Fitting a minibinder to a PadR family regulator

How can a small protein grip a surface that is both greasy and charged? This site, on a DNA-binding PadR family transcriptional regulator from Erwiniaceae, mixes tyrosine and proline rings with basic side chains and exposed backbone. A binder must cover the rings without stranding polar groups away from water. Every structure here is a model, and every gain, loss or tie is computed rather than measured.

The target: MKKTLHPQESNVDESKKASDSGKNQARRGKAFTRTELVLLVLHLIRLNPTHGYEVITSIRDYSQGVYRPSPGVIYPILTSIEEEKYATTIESGGGKKQYSLTAAGEAFLARHHEALRDTLIKMKKLVVSQTQKDPLIEEAFEKLKFSLRTLTTNRTINTDERAAIVDAIIEASEKIRRI

The starting binder, 64 residues long: SYLMRMYLYAKRSNMTADEMETYYWKFVEEWMKKYKKGELTDEDEEAMDLMYDHFEEVMRRAAQ

This is the structural model for those sequences.
């Protein structure tokens, strides 16, 4: 008789089967292992001391929007790096915490320099693969962006105009989801 | 779940950015307490995603 122990929680590379309907973008959380995410988090905190919620948006922005890690994976990582003393927190008003890298965190990144480099290359490859764009679709998107800029240049849109723009964009998104 | 109800309350409320930041911190703290006890449900995981998206939207609007 054998007993199987469940894997540890918050391990990104142990995600369940991809039969998850309705969660849409949750699959992006499988792109990196927990170890890779720890390196990314520490790297971003090194570049700019940041609040916990900003780490998620920083990774999203660093990936040009193609990857947003799950908040449910990131907050356990932030807690872990603080407990390991790779980062410290400073209260910055209103009870929120700002993370800063410690000397131990700097040493950790230095020791894992090659792994960090590989992780950043992996991110670049993900961005390239997800942004190889269809020229016709990109042309249509540029026309949309141009229309929005033209409408909002040199004037403030009123409430009715805003609602119409939002409704049109949401409707397009819903139609695309049904393909 | 209690975490999902916290999200729904935040969604219905007209919180300022400062109020939302304080509330969001409290939500994350409660979520992490359940995480450390191994008590998170699928609904709790969903609530975190929803709460983060709502928080980010509120903060983005306030920055404009």
């Amino acid at each position: 008789m054998k007993k199987t122990l469940h894997p540890q929680e918050s391990n990104v590379d142990e995600s369940k089967k991809a039969s998850d309907s309705g969660k849409n973008q949750a699959r992006r959380g499988k792109a990196f292992t927990r170890t890779e995410l720890v390196l990314l988090v520490l790297h971003l905190i090194r570049l700019n001391p940041t609040h916990g919620y900003e780490v998620i948006t920083s990774i999203r922005d660093y990936s040009q929007g193609v990857y947003r890690p799950s908040p449910g994976v990131i907050y356990p990582i932030l807690t872990s790096i603080e407990e390991e003393k790779y980062a410290t927190t400073i209260e910055s008003g209103g009870g929120k915490k700002q993370y800063s890298l410690t000397a131990a965190g700097e040493a950790f990144l230095a020791r894992h320099h090659e792994a960090l480099r590989d992780t950043l290359i992996k991110m670049k490859k993900l961005v390239v693969s997800q942004t190889q764009k269809d020229p016709l679709i990109e042309e249509a998107f540029e026309k949309l962006k141009f229309s929005l800029r033209t409408l909002t240049t040199n004037r403030t849109i009123n409430t009715d105009e805003r609602a119409a723009i939002v409704d049109a964009i949401i409707e397009a998104s819903e139609k695309i989801r049904r393909i | 779940s209690y975490l999902m109800r916290m999200y729904l309350y935040a969604k219905r409320s007209n919180m300022t950015a400062d109020e939302m930041e304080t509330y969001y911190w409290k939500f994350v703290e409660e979520w992490m307490k359940k995480y450390k006890k191994g008590e998170l449900t699928d609904e709790d995981e969903e609530a975190m995603d929803l709460m983060y998206d709502h928080f980010e939207e509120v903060m983005r609007r306030a920055a404009q």

The binder meets the target through its second helix, which includes positions 21 to 36, and its third, which includes 48 to 56. Each mutant is made from, and compared with, the best design so far, called the working design.

1. Should p.Glu21Asp + p.Tyr24Leu be avoided? Yes, predicted binding drops. Binder Glu21 hydrogen-bonds to target Tyr53 and pairs with target Lys96, whereas the shorter Asp merely rests against that lysine. Binder Tyr24 lies against target Tyr53 and Tyr75 and hydrogen-bonds to the latter; Leu, with no ring or hydroxyl, only grazes them. New polar contacts from the third helix apparently fail to compensate, and the starting design stays.

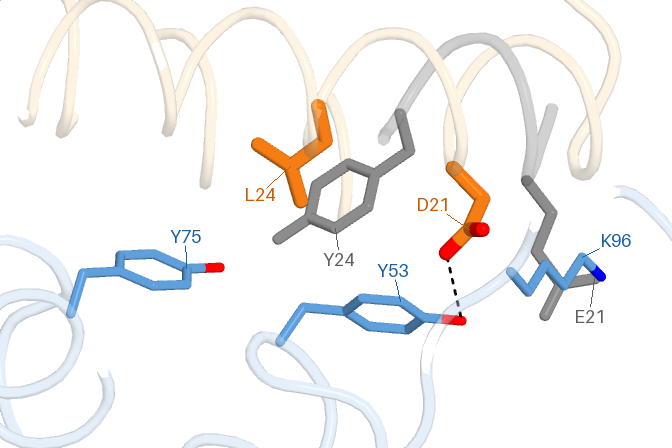
The p.Glu21Asp + p.Tyr24Leu edits beside target Tyr53, Tyr75 and Lys96, with old side chains gray, new ones orange and target residues blue. Here and below, any dashes link polar atoms that lie close in one sampled model; only those that persist from model to model count as bonds in the text.

2. Is the p.Thr22Glu + p.Tyr35Leu mutant worse at binding than the working design? Yes, far worse in the prediction. Binder Thr22 only brushes target Gly94, and Glu finds no steady partner. Leu35 still touches target Pro76, as Tyr did, although binder Lys36 loses its salt bridge to target Glu83. These modest changes hardly explain so large a fall.

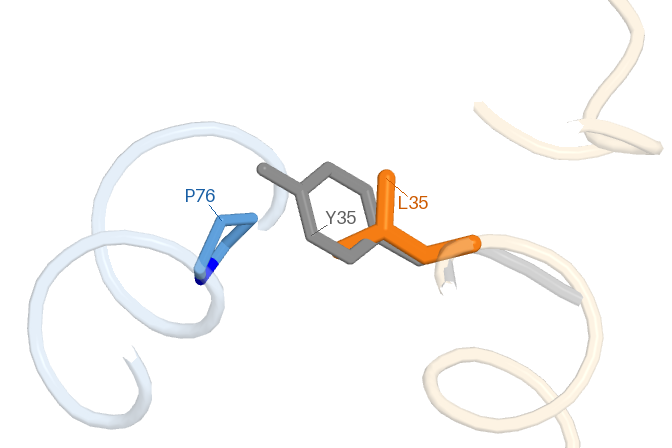
The p.Tyr35Leu edit near target Pro76, with the old binder laid onto the new pose.

3. True or false: p.Met48Gln + p.Tyr52Leu strengthens binding. False; predicted binding gets much weaker. Binder Met48 covers target Pro71 and Tyr75, while binder Tyr52 nestles among target Tyr53, Ile56, Arg68 and Pro71. The mutant cannot be placed reliably, so its contacts are unknown. A polar amide and a smaller side chain may both serve this largely nonpolar patch poorly.

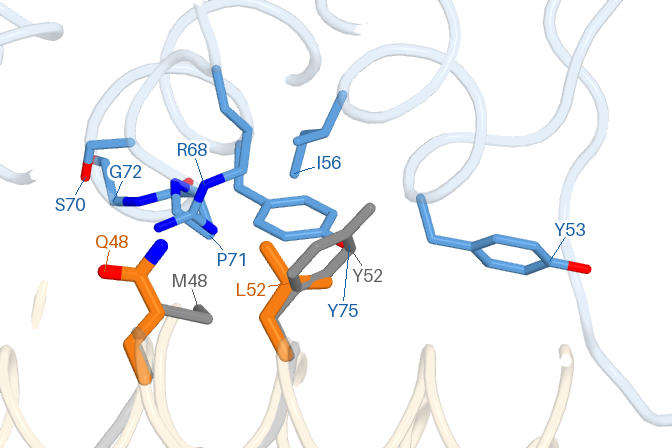
The p.Met48Gln + p.Tyr52Leu mutant laid onto the earlier pose, near target Tyr53, Ile56, Arg68, Pro71 and Tyr75.

4. Tighter or looser binding after p.Val28Ala? Much looser, by prediction. Binder Val28, midway along the second helix, presses against target Tyr75, and with Ala there the model finds no trustworthy arrangement of the complex. Trimming two methyl groups plausibly leaves a gap beside the ring, or loosens the binder's own packing.

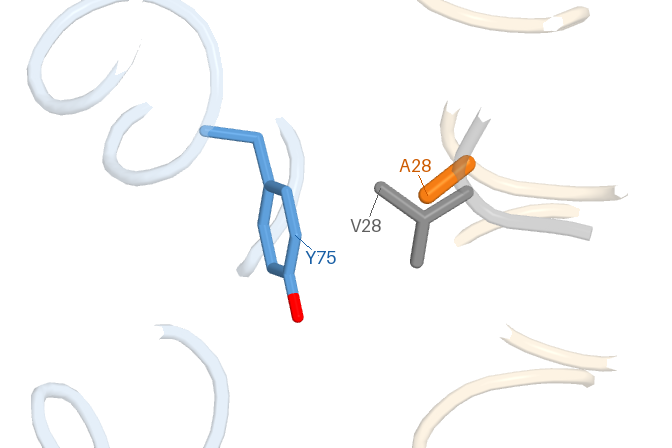
The p.Val28Ala edit beside target Tyr75.

5. What is the expected affinity change for p.Val28Ala + p.Asp49Asn? A large decrease. Binder Val28 again gives up its bulk beside target Tyr75, and Asp49, which skims target Arg68, Ser70 and Pro71, loses its charge. The docking is once more uncertain. Since Ala28 alone does as much, we learn only that Asn49 does not rescue it.

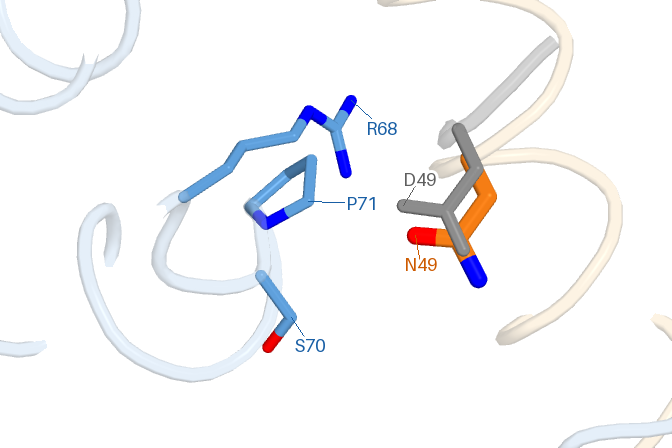
The p.Asp49Asn edit near target Arg68, Ser70 and Pro71.

6. Should p.Tyr7Phe + p.Asp49Glu be avoided? No, it boosts predicted binding. With an extra methylene, binder Glu49 forms a salt bridge to target Arg68 and a hydrogen bond to target Ser70, loop residues that Asp scarcely reaches. Binder Trp25 also gains contact with target Lys96. Position 7, in the first helix, has no steady target contact either way, but Phe could act through the fold, so neither edit earns sole credit. Both enter the working design.

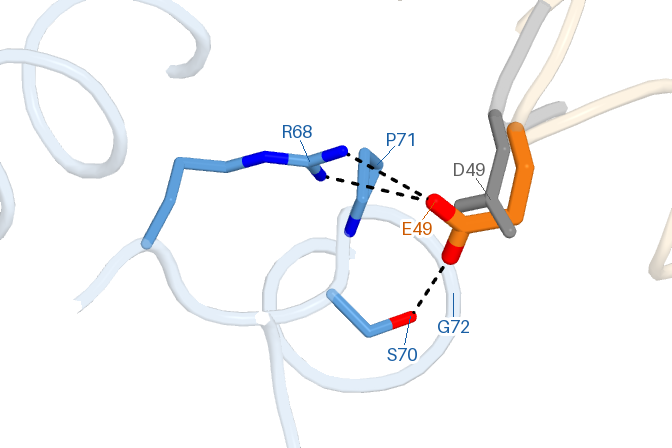
The p.Asp49Glu edit beside target Arg68, Ser70, Pro71 and Gly72.

7. Is p.Glu49Lys + p.Tyr52Trp worse at binding than the working design? Yes, the model makes it far worse. Binder Lys49 loses the links to target Arg68 and Ser70, and its positive charge probably repels the arginine. Trp52 keeps target Ile56 and Pro71 but trades Arg68 for Tyr53 and Thr57, and the binder shifts on the target.

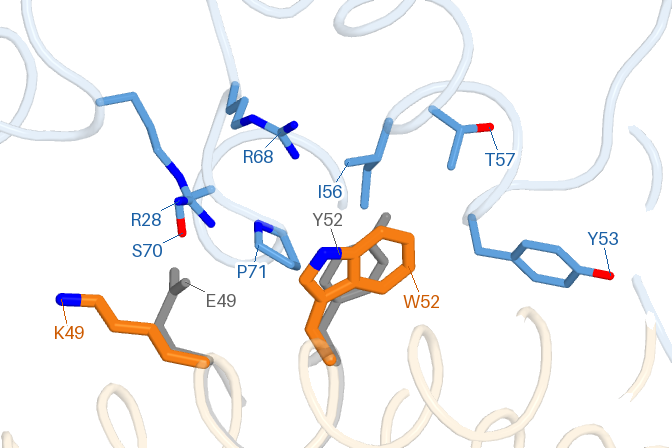
The p.Glu49Lys + p.Tyr52Trp edits among target Tyr53, Ile56, Thr57, Arg68, Ser70 and Pro71.

8. True or false: p.Glu21Thr strengthens binding. False; predicted binding is essentially unchanged. Binder Thr21 still leans on target Lys96, but without Glu's salt bridge or its hydrogen bond to target Tyr53. Those bonds seem worth little, perhaps because water competes for them. This points suspicion at Leu24 in the first mutant, without proving it. The working design keeps Glu21.

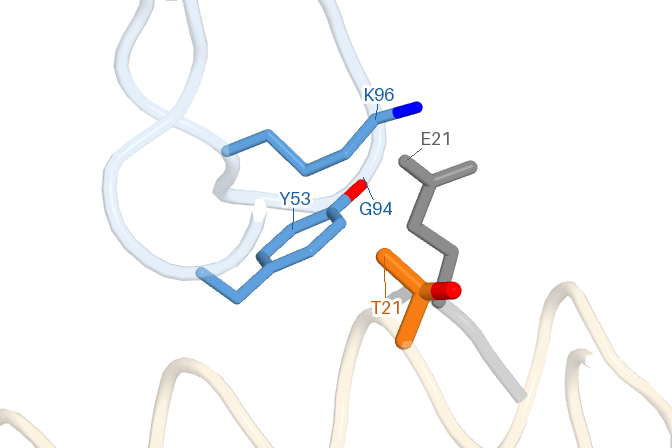
The p.Glu21Thr edit near target Tyr53, Gly94 and Lys96.

9. Tighter or looser binding after p.Glu49Met + p.Tyr52Trp? Looser, the model says. Binder Met49 swaps the polar links to target Arg68 and Ser70 for contact with target Arg28 and Pro71. Trp52 again leaves Arg68 for target Tyr53 and Thr57, and binder Lys36 parts from target Glu83. The loss is smaller than with Lys49 and the same Trp, suggesting that a neutral side chain is better tolerated at 49 than a positive one.

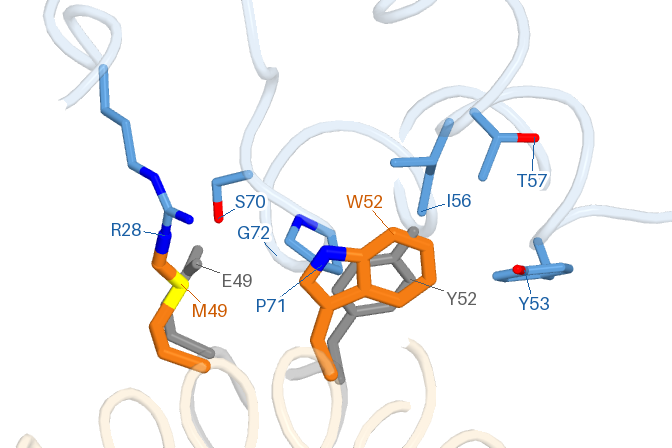
The p.Glu49Met + p.Tyr52Trp edits among target Arg28, Tyr53, Ile56, Thr57 and Pro71.

10. What is the expected affinity change for p.Asp53Tyr? A large decrease. Binder Asp53 forms a salt bridge with target Arg68. Tyr instead lies along that arginine and hydrogen-bonds to it, while binder Glu49 gains contact with target Pro71. The new contacts look reasonable, so the cost may lie in putting a bulky, neutral ring where a small acid sits.

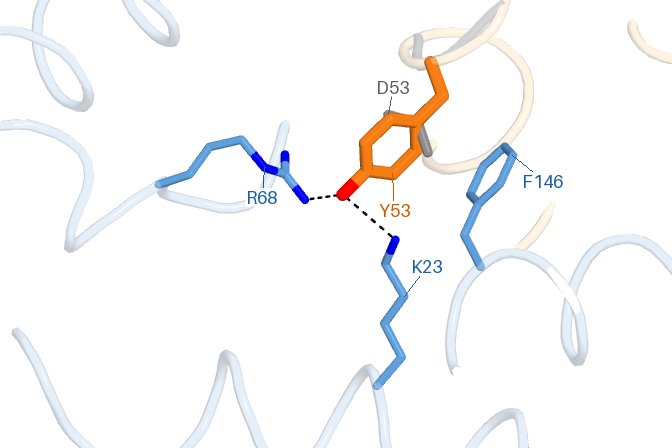
The p.Asp53Tyr edit with target Lys23, Arg68 and Phe146, the old binder laid onto the new pose.

11. Should p.Tyr52Ile be avoided? Yes, predicted binding drops sharply. Binder Ile52 touches target Pro71 and Gly72 but gives up Ile56 and Arg68, and the binder settles differently. The effects reach its second helix: Tyr24 loses its hydrogen bond to target Tyr75, Trp25 leaves target Gly95, and Trp31 leaves target Pro76. A short, branched side chain apparently cannot replace the flat ring.

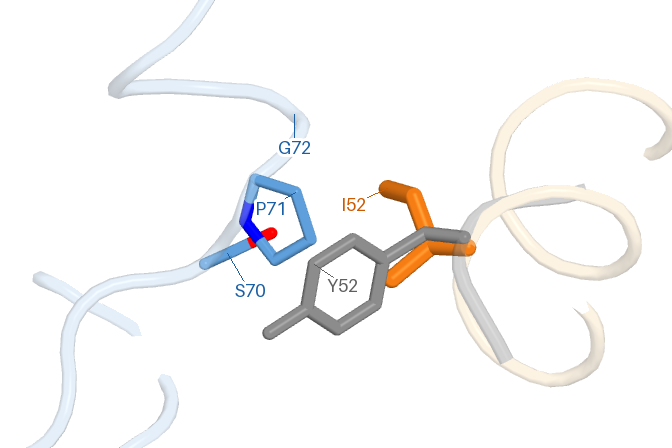
The p.Tyr52Ile edit near target Ser70, Pro71 and Gly72, with the old binder laid onto the new pose.

12. Is the p.Tyr52Phe mutant worse at binding than the working design? No, it is predicted to be better. Binder Phe52 keeps Tyr's contacts with target Ile56, Arg68 and Pro71, and the gain comes despite a lost salt bridge between binder Lys36 and target Glu83. The contacts alone do not explain it; perhaps the ring suits this spot while the hydroxyl is costly to bury. Phe52 joins the working design.

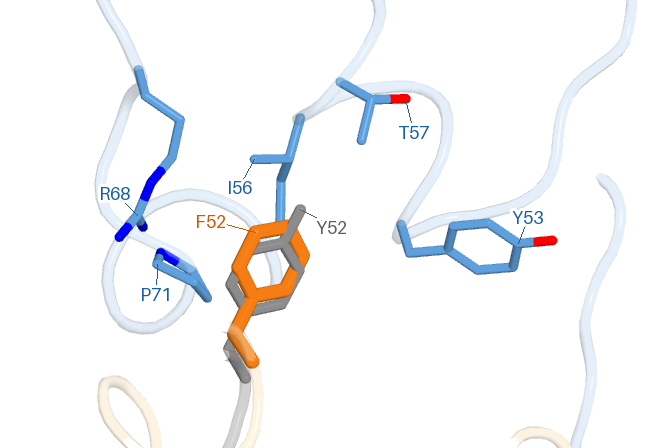
The p.Tyr52Phe edit among target Tyr53, Ile56, Thr57, Arg68 and Pro71.

13. True or false: p.Trp31Pro strengthens binding. False; computed binding gets much weaker. Binder Trp31 spreads over target Gly72 and Pro76, whereas Pro holds on to neither and probably distorts the second helix. Binder Met32 also leaves target Pro76. Binder Tyr35 and Lys36 pick up target Thr79, and Tyr35 hydrogen-bonds to target Ser80, evidently without making up the loss.

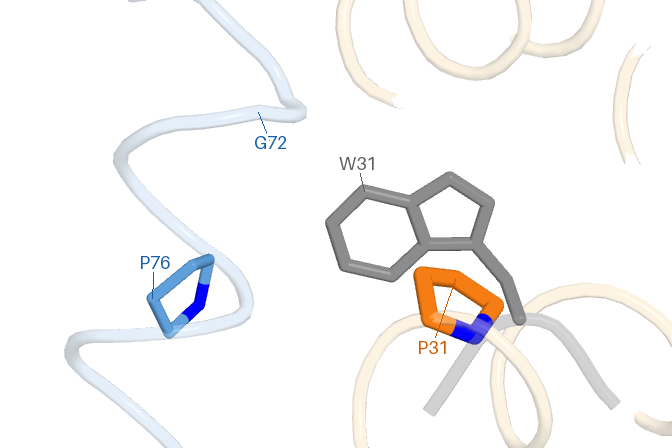
The p.Trp31Pro edit beside target Gly72 and Pro76.

14. Tighter or looser binding after p.Tyr35Asp? Far looser, according to the model. Binder Tyr35 rests on target Pro76, an aromatic face against a nonpolar ring, while the short, charged Asp hardly reaches it. The earlier mutant carrying Leu35 keeps that contact and also fares badly, hinting that the ring itself matters, though its second edit clouds the comparison.

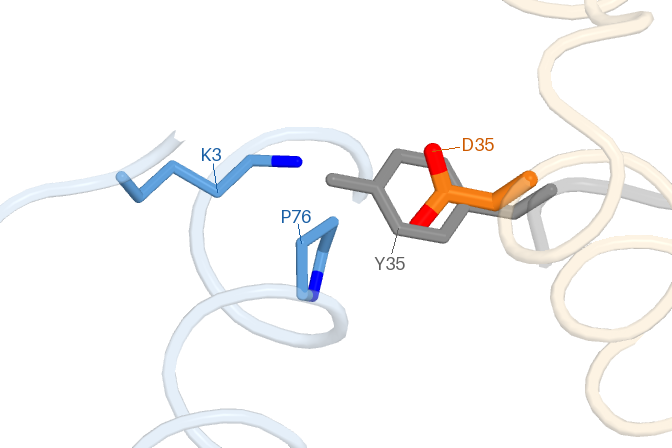
The p.Tyr35Asp edit with target Lys3 and Pro76.

15. What is the expected affinity change for p.Trp25Lys + p.Asp53Tyr? A steep decrease. Binder Trp25 lies against target Tyr53, Gly95 and Lys96, and binder Asp53 pairs with target Arg68; neither replacement keeps a steady contact. The binder moves, its Glu49 and Phe52 letting go of Arg68, while Glu49 finds target Pro71 and Glu56 finds target Thr57. Lys25 may be repelled by target Lys96, but p.Asp53Tyr is very costly even alone.

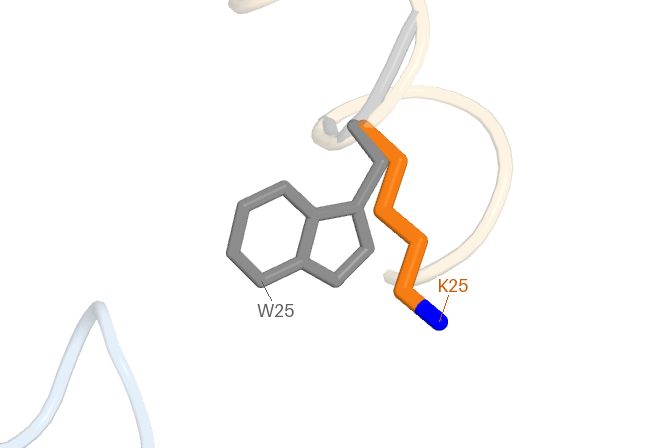
The p.Trp25Lys edit, with the old binder laid onto the new pose and no target residue close enough to draw.

16. Should p.Glu49Pro be avoided? Yes, predicted binding falls a long way. Binder Pro49 offers nothing to target Arg68 or Ser70 and, lacking a backbone NH, may also disturb the third helix. The return of the bridge from binder Lys36 to target Glu83, and added contact between binder Phe52 and target Tyr53, do not offset this.

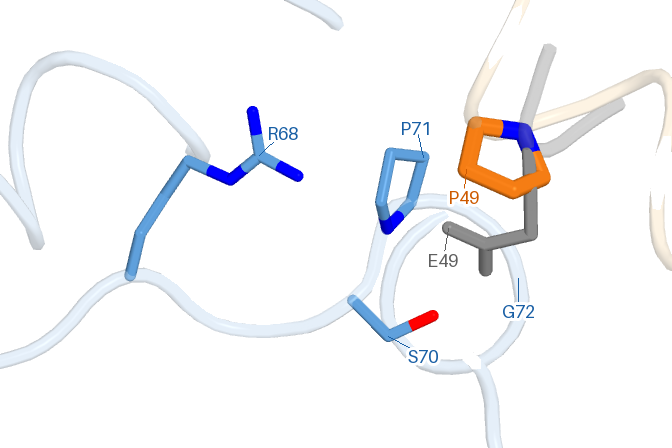
The p.Glu49Pro edit near target Arg68, Ser70, Pro71 and Gly72.

17. Is the p.Asp53Glu mutant worse at binding than the working design? No, they are comparable in the prediction. Binder Glu53 only grazes target Arg68, so Asp's salt bridge appears dispensable, perhaps because binder Glu49 already serves that arginine. Tyr's poor showing here then more likely reflects its bulk or missing charge than that one lost bond. Asp53 stays.

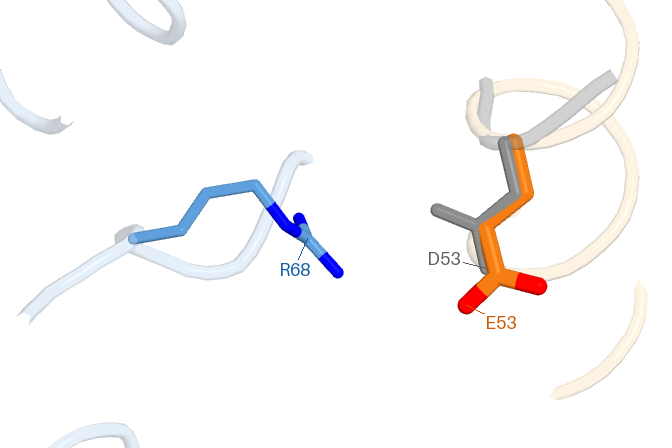
The p.Asp53Glu edit beside target Arg68.

18. True or false: p.Trp25Asn + p.Met48Phe strengthens binding. True, predicted binding improves. Binder Asn25 gives up Trp's contact with target Tyr53 but stays against Gly95 and Lys96, and its amide hydrogen-bonds to the backbone of target Gly94. Binder Phe48 keeps Met's hold on target Pro71 and Tyr75 and adds Gly72, where the absence of a side chain plausibly leaves room for a ring. Binder Glu49 gains target Pro71 and Phe52 gains target Tyr53, while Glu21 loses its hydrogen bond to that tyrosine. The edits are not tested apart, and both are kept.

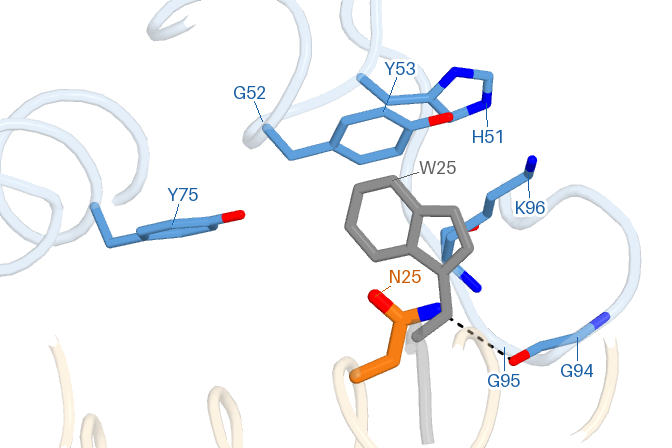
The p.Trp25Asn edit near target Tyr53, Gly94, Gly95 and Lys96.

The best design overall carries p.Tyr7Phe + p.Trp25Asn + p.Met48Phe + p.Asp49Glu + p.Tyr52Phe. It is predicted to bind far better than the starting design, with a confidently modelled interface.

Its sequence: SYLMRMFLYAKRSNMTADEMETYYNKFVEEWMKKYKKGELTDEDEEAFELMFDHFEEVMRRAAQ

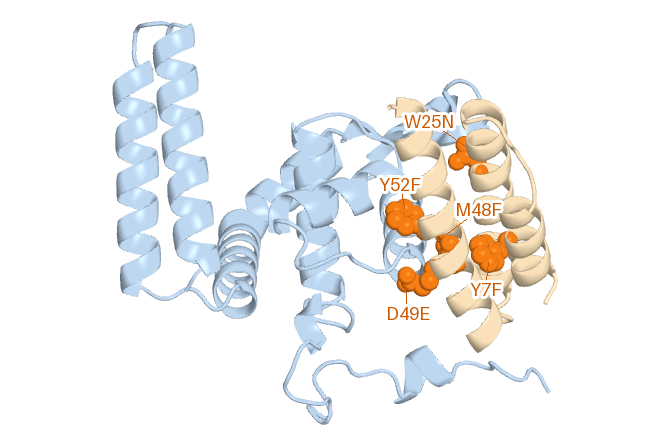
The final complex, with the target pale blue, the binder pale orange and side chains that differ from the start as orange spheres.

So what does this target want? The predictions favor close, mostly nonpolar cover for its Pro71, Gly72, Tyr75 and Pro76. The binder supplies this with Val28, Trp31, Met32, Tyr35 and Phe48, along with Tyr24, which also hydrogen-bonds to target Tyr75. At binder position 52 they favor a plain phenyl ring, set among target Tyr53, Ile56, Arg68 and Pro71, with binder Phe55 also against that tyrosine.

Around this core, the favored design has a long acid at 49 for target Arg68 and Ser70, and a small amide at 25 for the backbone of target Gly94, though each arrives with a companion edit. Binder Glu21, Lys36 and Glu56 pair with target Lys96, Glu83 and Arg60, but the first two bridges appear expendable and the third is untested. Either acid serves at binder position 53.

The predictions disfavor shrinking binder Val28, putting proline at 31 or 49, and placing Asp at 35, Ile at 52 or Tyr at 53. On the weaker evidence of paired edits, they also disfavor Leu at 24, Trp at 52, and lysines facing the target's own positive charges.